# Reading a minibinder interface, one step at a time

The target is an exonuclease domain-containing protein from Rhizoctonia solani, possibly a single domain of it: MHPYSAASTSLIPSKTPLAVPPKYYSPERYRGLSCLAVGAGAGGSVNMLAKVIIVDYWGNAMLDTFVRPTEPVIDYRTAQTKITDEDLDGPQALPFAIVQARVIELISGYIIIGHSLWNDLSVLGIG

The starting design is a 91-residue minibinder: QYPAKAVKKLFKESPEDIEPKTTKVIKKNKKIGSLLVELSYINKKTGEEEKISFFVMGLDDDDDDDDEELEEKAKNYTELFFNFLKGFKKQ

In silico complex, binder last:
Amino acid sequence: MHPYSAASTSLIPSKTPLAVPPKYYSPERYRGLSCLAVGAGAGGSVNMLAKVIIVDYWGNAMLDTFVRPTEPVIDYRTAQTKITDEDLDGPQALPFAIVQARVIELISGYIIIGHSLWNDLSVLGIG
Amino acid sequence: QYPAKAVKKLFKESPEDIEPKTTKVIKKNKKIGSLLVELSYINKKTGEEEKISFFVMGLDDDDDDDDEELEEKAKNYTELFFNFLKGFKKQ
Repeated sequence: MHPYSAASTSLIPSKTPLAVPPKYYSPERYRGLSCLAVGAGAGGSVNMLAKVIIVDYWGNAMLDTFVRPTEPVIDYRTAQTKITDEDLDGPQALPFAIVQARVIELISGYIIIGHSLWNDLSVLGIG
Repeated sequence: QYPAKAVKKLFKESPEDIEPKTTKVIKKNKKIGSLLVELSYINKKTGEEEKISFFVMGLDDDDDDDDEELEEKAKNYTELFFNFLKGFKKQ
């Protein structure tokens, strides 16, 4: 039991086992994450984050943005991504640091669902 | 379509169309208190094995978690996921 869920000001981190987790989290606790990457570096072999989508349980986009390249794009991988240079160089693309900070804010404290999330987390620089 | 289409599809899957198989801890990162888990299941509509990932941050970070404790945490999140699908289906 944690009577201080809103009061993390306890001076001693508790080793006391948390109460048994509920058998069901409410829908708000789930979010989906998906990323697209383009190729950077030699031969376009290095994955570089190019687009991030985070959705809530109901499918509403909480973040849906292109990401400004931090290195020259060698391979847009357009057949799979549909991404163009206008997408990444245009006004719709946000700086990587801004996107990373926003993603961390949106996923902290939530159960994040995705496919092969280690790839997404890697290009986001998280984990 | 957008990369999120696969994720939205997963939220719509019916529990009766999914047969759970394995749960595997992929990574734990104690610096950020995170756990990454892979769940595999059989999609009964296609007969094929499919995989999904779970990622949570803000876990109670305890340096003395052993492999058995990590496996139990992963099983708990898997159970919560399948219970979540059951609750969603009832709606």

The site centers on a target strand running from Ile111 to Gly114, which pairs with the binder's third strand. Target Ile107, Leu117, Trp118 and Leu121 offer a nonpolar surface to the binder's sheet, while target Tyr25, Pro27, Tyr30 and Tyr57 face its two helices.

All structures and effects described here are computational predictions, evaluated at the interface rather than measured. Each step mutates the binder and compares it with the reference, the best design so far.

## 1. What do Pro3Arg and Leu36His do?

They are predicted to diminish binding sharply, leaving no reliable placement for the binder. Binder Pro3 lay against target Ser34, Leu36 and Ile53, and binder Leu36 against target Trp118 and Leu121. Polar replacements probably suit these largely nonpolar patches poorly, though either could be responsible. The starting design remains the reference.

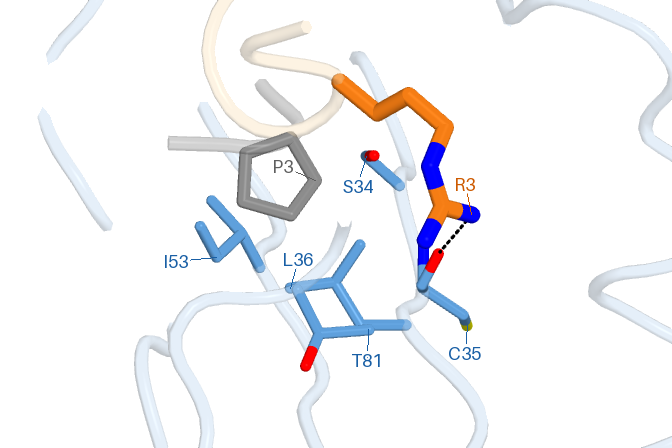
Pro3Arg near target Ser34, Leu36 and Ile53, with the old side chain gray, the new one orange and target residues blue. In every panel, a dashed line is a polar contact in that particular model; the text counts only contacts that most of the models share.

## 2. How do Lys8Phe, Asn76Asp, Leu80Glu and Phe88Tyr fare?

The modelled interface improves, and this becomes the reference. In the first helix, Lys8 hydrogen-bonded to the backbone of target Gly59; Phe8 instead nestles among target Tyr30, Arg31, Gly32, Val55, Asp56, Tyr57 and Ile113.

In the second helix, Glu80 trades contact with target Lys23 and Tyr25 for a salt bridge to Arg29. Tyr88 keeps target Tyr57 and adds Pro27, while position 76 still has no lasting contact. Burying an aromatic ring and pairing charges are both plausible gains, but neither is tested alone.

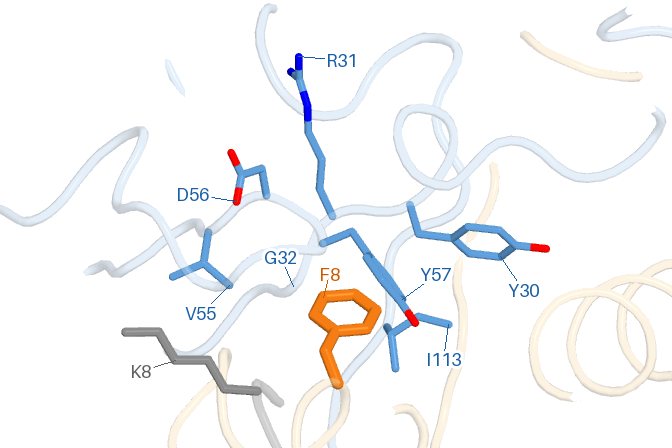
Lys8Phe among target Tyr30, Val55, Tyr57 and Ile113, with the old binder laid onto the new pose.

## 3. What follows from Ile52Leu, Ser53Asn, Phe54His and Leu59Met?

Together they are expected to reduce affinity greatly. On the pairing strand, Asn53 preserves serine's hydrogen bonds to the backbone of target Gly114, Ser116 and Leu117, and Leu52 settles against target Ile113. His54 meets Ile113 where phenylalanine met Ile111, and Met59 loses leucine's contact with target Gly109. A polar ring may be a poor partner for these isoleucines, but the cause is not isolated.

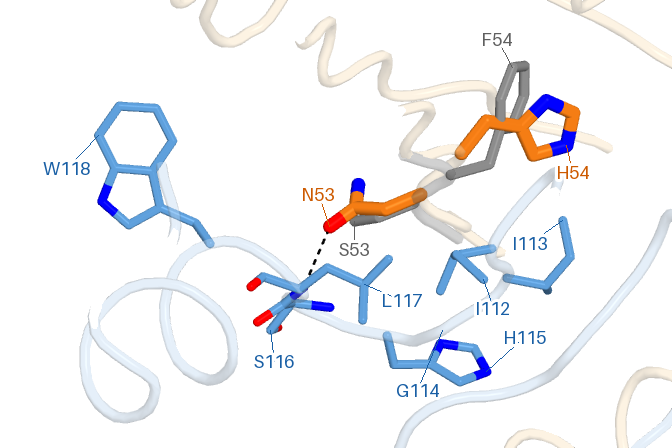
Ser53Asn and Phe54His beside target residues Ile112 to Trp118.

## 4. Do Phe55Leu and Glu80Gln change the picture?

Predicted binding is essentially unchanged, so the reference stays. Leu55 keeps the backbone hydrogen bond to target Ile112 and the contact with Leu121, but no longer reaches Ile107 or Ile126. Gln80 gives up the salt bridge and rests against target Tyr25. Unless the effects offset each other, neither that ring nor that charge seems indispensable.

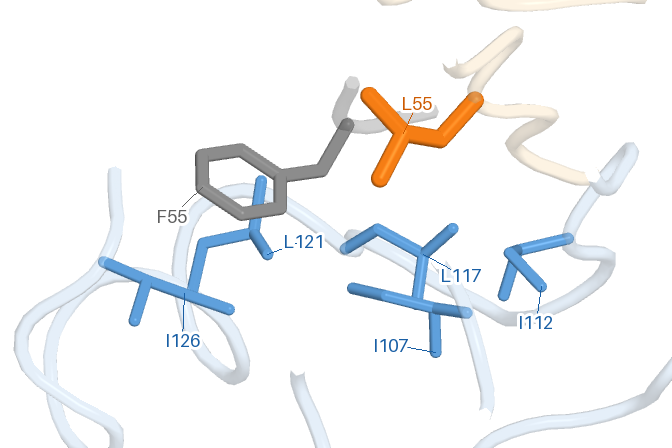
Phe55Leu among target Ile107, Ile112, Leu121 and Ile126.

## 5. What about Lys89Pro?

It is predicted to stabilize the complex and joins the reference. Neither residue, at the end of the second helix, holds a persistent target contact, and binder Lys5 even loses touch with target Gly59. Proline may restrain the helix end, but the contacts do not explain the gain.

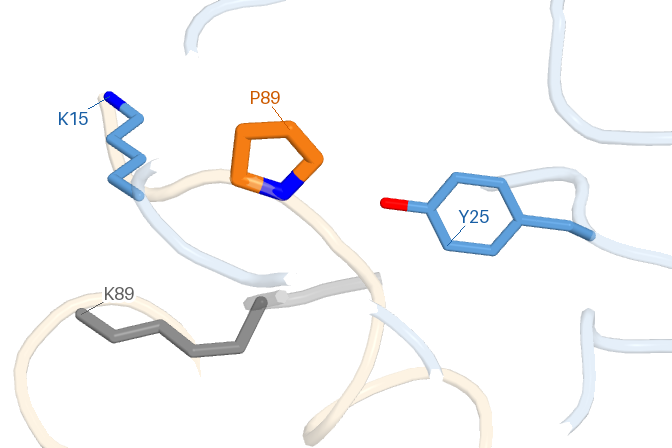
Lys89Pro with target Lys15 and Tyr25.

## 6. How does Met57Asn play out?

This mutation is computed to be strongly unfavorable. Met57, on the pairing strand, made a backbone hydrogen bond with target Gly109; Asn57 loses it and only grazes target Ile107 through Tyr110. Asparagine has a backbone too, so the effect is presumably indirect: its short, polar side chain may seat this end of the strand less well beside Ile107.

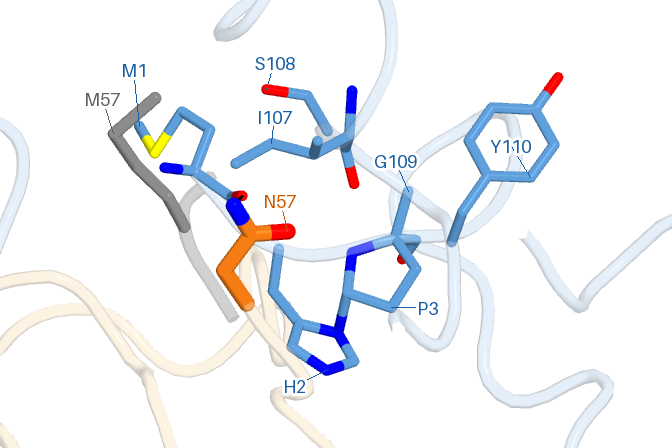
Met57Asn beside target Ile107, Ser108, Gly109 and Tyr110.

## 7. What comes of Tyr2Ala, Met57Ser, Leu59Ser and Gln91Ala?

The modelled interface deteriorates badly. Ala2 loses tyrosine's contact with target His115 and a backbone hydrogen bond to Ser34, and Ser59 leaves target Gly109. Position 91 stays disengaged. Ser57 does form a backbone hydrogen bond, now with target Tyr110, so that pairing cannot rescue this combination. Lost side-chain bulk is a plausible cause.

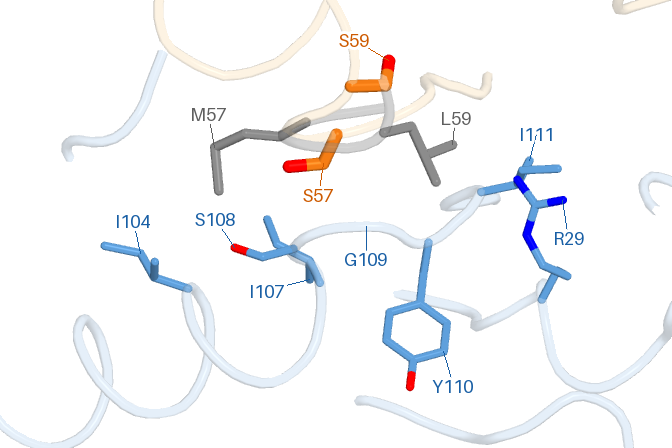
Met57Ser and Leu59Ser near target Ile107, Gly109 and Tyr110.

## 8. What happens when Met57Asn comes with Asp60Lys?

The pair is predicted to destabilize the complex severely, and the binder sits differently. Asn57 again lacks the bond to target Gly109, while loop position 60 has no stable contact with either charge. Met57Asn was already costly alone, so we learn little about the charge reversal.

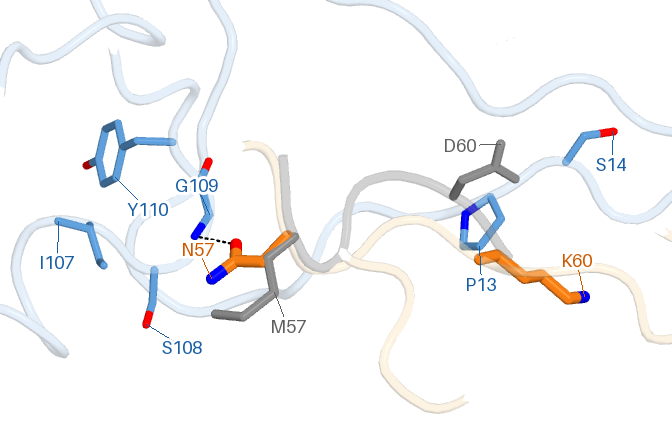
Met57Asn and Asp60Lys near target Ile107 to Tyr110, with the old binder laid onto the new pose.

## 9. Where do Glu38Ala, Ser53Leu, Met57Asn and Phe84His lead?

They are expected to reduce affinity steeply, and no trustworthy pose emerges. Glu38 only brushed target Trp118, but Ser53 hydrogen-bonded to the target backbone, which leucine's side chain cannot do. Phe84 lay among target Tyr25, Pro27, Tyr30 and Tyr57. With Met57Asn also present, the other mutations cannot be judged separately.

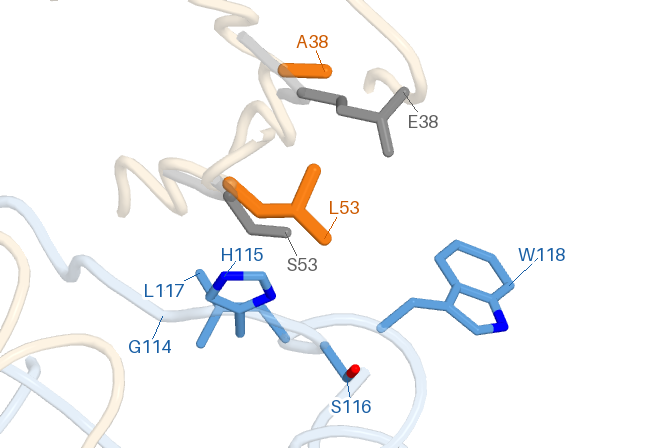
Ser53Leu and Glu38Ala near target residues Gly114 to Trp118.

## 10. What does Phe84Leu do by itself?

It is predicted to diminish binding. Leu84, in the second helix, retains target Pro27, Tyr30 and Tyr57 but loses Tyr25. Both side chains are hydrophobic, so the difference probably lies in size and shape: a broad, flat ring spans this tyrosine-lined patch more fully.

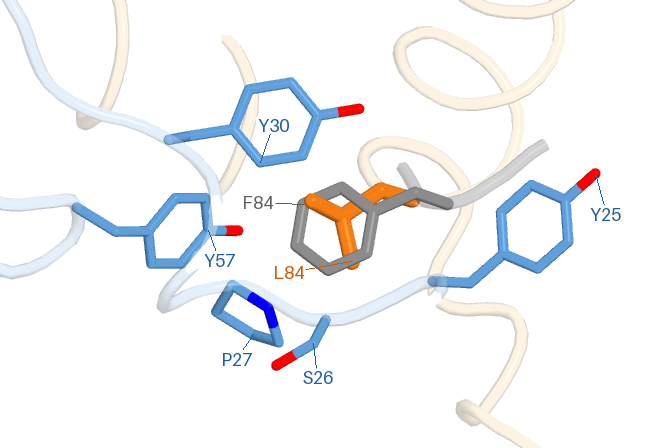
Phe84Leu among target Tyr25, Pro27, Tyr30 and Tyr57.

## 11. How about Lys12Met, Ile52Asn, Tyr77Leu and Phe84Ile?

The set is computed to be highly unfavorable, with no dependable binding geometry. Lys12 hydrogen-bonded to the backbone of target Tyr57, which methionine's side chain cannot replicate. Ile52 skimmed target Ile113 and Gly114, and Tyr77 leaned on target Ile111. Losing the ring at 84 echoes the previous step, although any of these mutations could contribute.

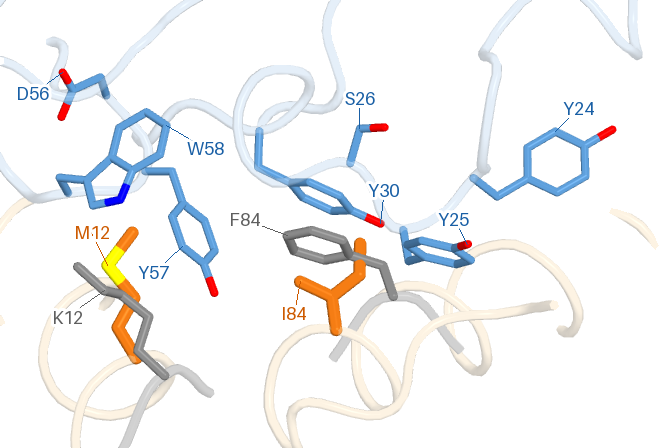
Phe84Ile and Lys12Met near target Tyr25, Tyr30, Tyr57 and Trp58.

## 12. What is the effect of Pro89Glu?

The modelled interface deteriorates. Like proline, glutamate makes no sustained target contact here. Proline has now outperformed both a positive and a negative residue, which suggests an effect on the binder's own conformation, though the contacts cannot confirm it.

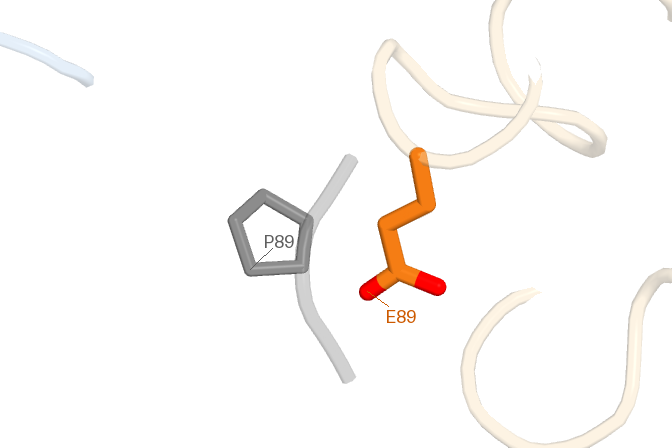
Pro89Glu, with the old binder laid onto the new pose and no target residue close enough to draw.

## 13. What do Met57Pro, Leu59Ala, Glu80Ser and Tyr88Phe bring?

They are predicted to destabilize the complex greatly, leaving its arrangement uncertain. Met57 and Leu59 both engaged target Gly109, Glu80 paired with target Arg29, and Tyr88 touched target Pro27 and Tyr57. Proline lacks a backbone NH and fits strands poorly, making position 57 one suspect among several.

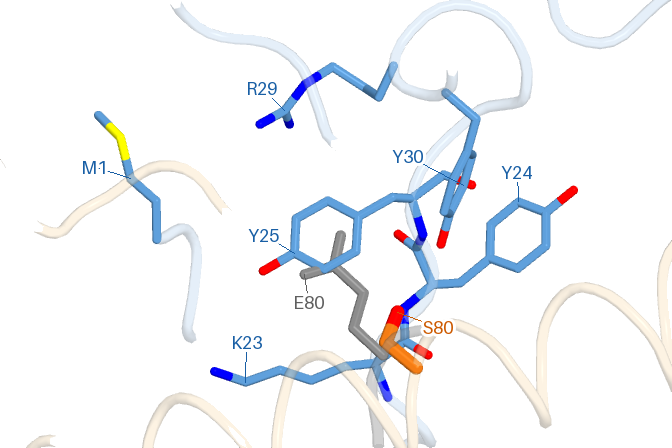
Glu80Ser near target Lys23, Tyr25, Arg29 and Tyr30.

## 14. How does the complex respond to Leu59Tyr and Phe81Asp?

Binding is predicted to diminish markedly, and the binder is repositioned. Tyr59 loses target Gly109, and Asp81 exchanges phenylalanine's contact with target Tyr30 for a salt bridge to Lys23. Binder Phe84 also slips off target Tyr25 and Pro27. The new charge pair apparently cannot repay the lost nonpolar contact.

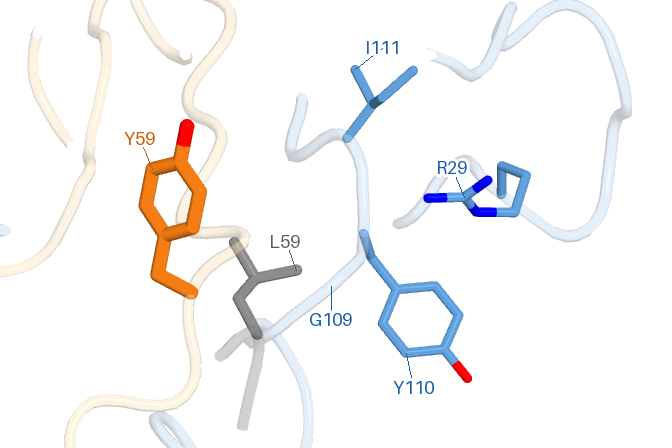
Leu59Tyr near target Arg29, Gly109, Tyr110 and Ile111.

## 15. What results from Gln1Glu, Glu38Ser, Phe55Val and Gly87Met?

They are computed to be very unfavorable, and the binder finds no convincing position. Gln1 touched target Leu36, while Glu38 and Gly87 lay at the fringes of target Trp118 and Tyr25, respectively. Phe55 reached target Ile107, Leu121 and Ile126. Valine may be too short where leucine seemed adequate, but this step cannot establish that.

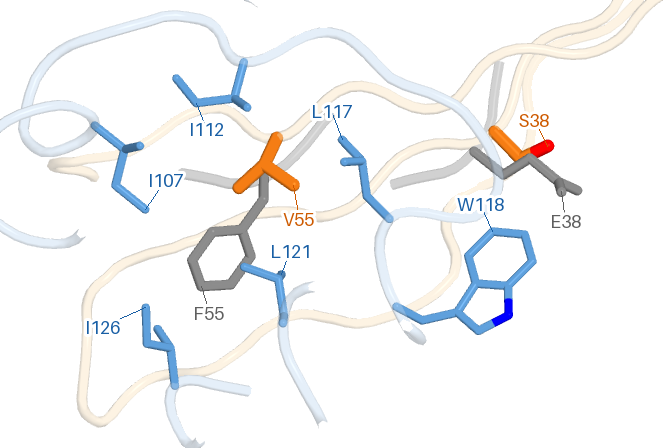
Phe55Val and Glu38Ser near target Ile107, Trp118, Leu121 and Ile126.

## 16. Does Gly87Lys make a difference?

Expected affinity hardly moves, and the reference stands. Glycine's faint contact with target Tyr25 disappears, and lysine establishes none of its own. This helical position seems peripheral enough to accommodate a long, charged side chain.

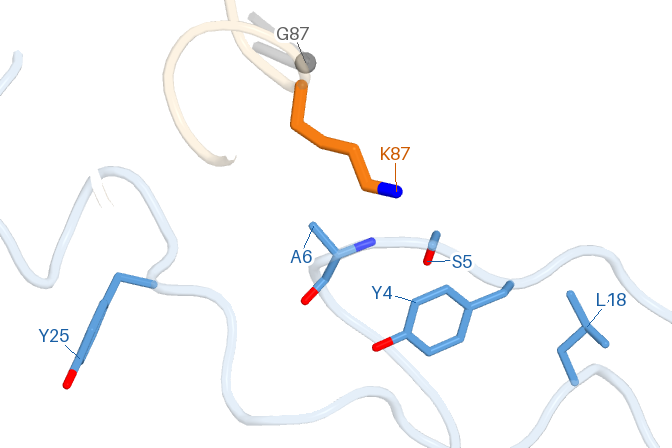
Gly87Lys with target Tyr4, Leu18 and Tyr25.

## 17. What do Val7Thr, Met57Ala, Phe84Leu and Gln91Asn add up to?

The modelled interface deteriorates drastically, yielding no credible pose. Val7 touched target Ile113, and threonine puts a hydroxyl at that nonpolar spot; Gln91 had no regular partner. Phe84Leu was unfavorable alone, and trimming Met57 beside target Gly109 may compound the loss.

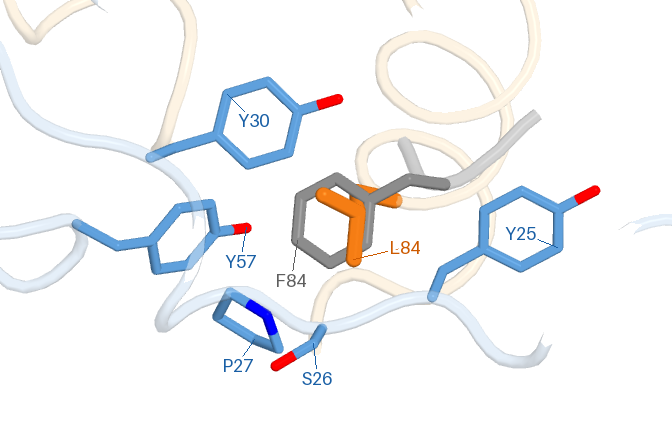
Phe84Leu with target Tyr25, Ser26, Pro27, Tyr30 and Tyr57.

## 18. How do Lys12Arg and Gly87Ala perform?

They are expected to enhance affinity, and both enter the reference. Lys12 engaged only target Tyr57; Arg12 lies against both Tyr57 and Trp58 and hydrogen-bonds to their backbones, as suits its broad guanidinium group. Ala87, like glycine, merely brushes target Tyr25, though it may steady the helix. The contacts point toward arginine, but the mutations are not separated.

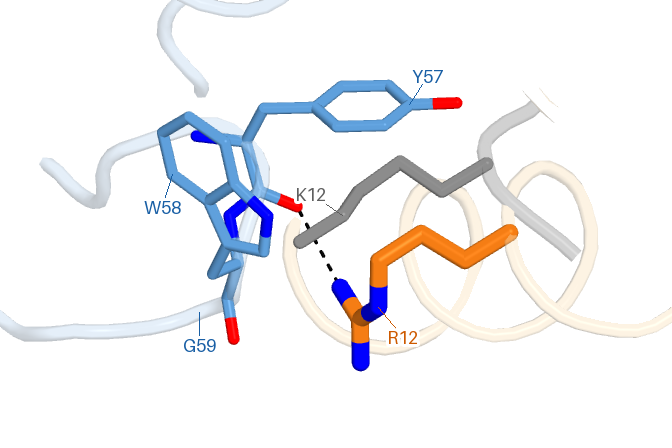
Lys12Arg beside target Tyr57, Trp58 and Gly59.

## What does this target want from a binder?

The best design comes from step 18 and carries Lys8Phe, Lys12Arg, Asn76Asp, Leu80Glu, Gly87Ala, Phe88Tyr and Lys89Pro. Its interface is confidently modelled, and it is predicted to bind far better than the starting design.

Its sequence is: QYPAKAVFKLFRESPEDIEPKTTKVIKKNKKIGSLLVELSYINKKTGEEEKISFFVMGLDDDDDDDDEELEEKAKDYTEEFFNFLKAYPKQ

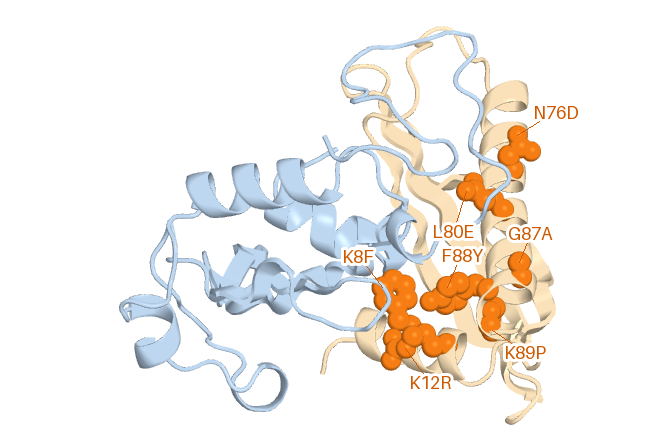
The final complex, with the target pale blue, the binder pale orange and side chains that differ from the start as orange spheres.

The predictions favor a binder strand paired along target Gly109 to Gly114. On that strand, they favor a hydrogen-bonding Ser53, nonpolar Phe54 against target Ile111 and Ile113, a sizeable hydrophobe at 55 facing target Leu121, and Met57 beside target Ile107. Binder Leu36 covers target Trp118 and Leu121.

On the helices, they favor aromatic rings at binder positions 8, 81 and 84, around target Tyr30, and Arg12 reaching the backbone of target Tyr57 and Trp58. Pro89 helps without a lasting contact, while the charge at 80 and the residue at 87 appear more negotiable.

The clearest things to avoid are asparagine at 57, leucine at 84 and replacing Pro89 with lysine or glutamate. More tentatively, since the evidence comes from combined mutations, the predictions disfavor shrinking nonpolar side chains at the interface or making them polar, even in exchange for a salt bridge.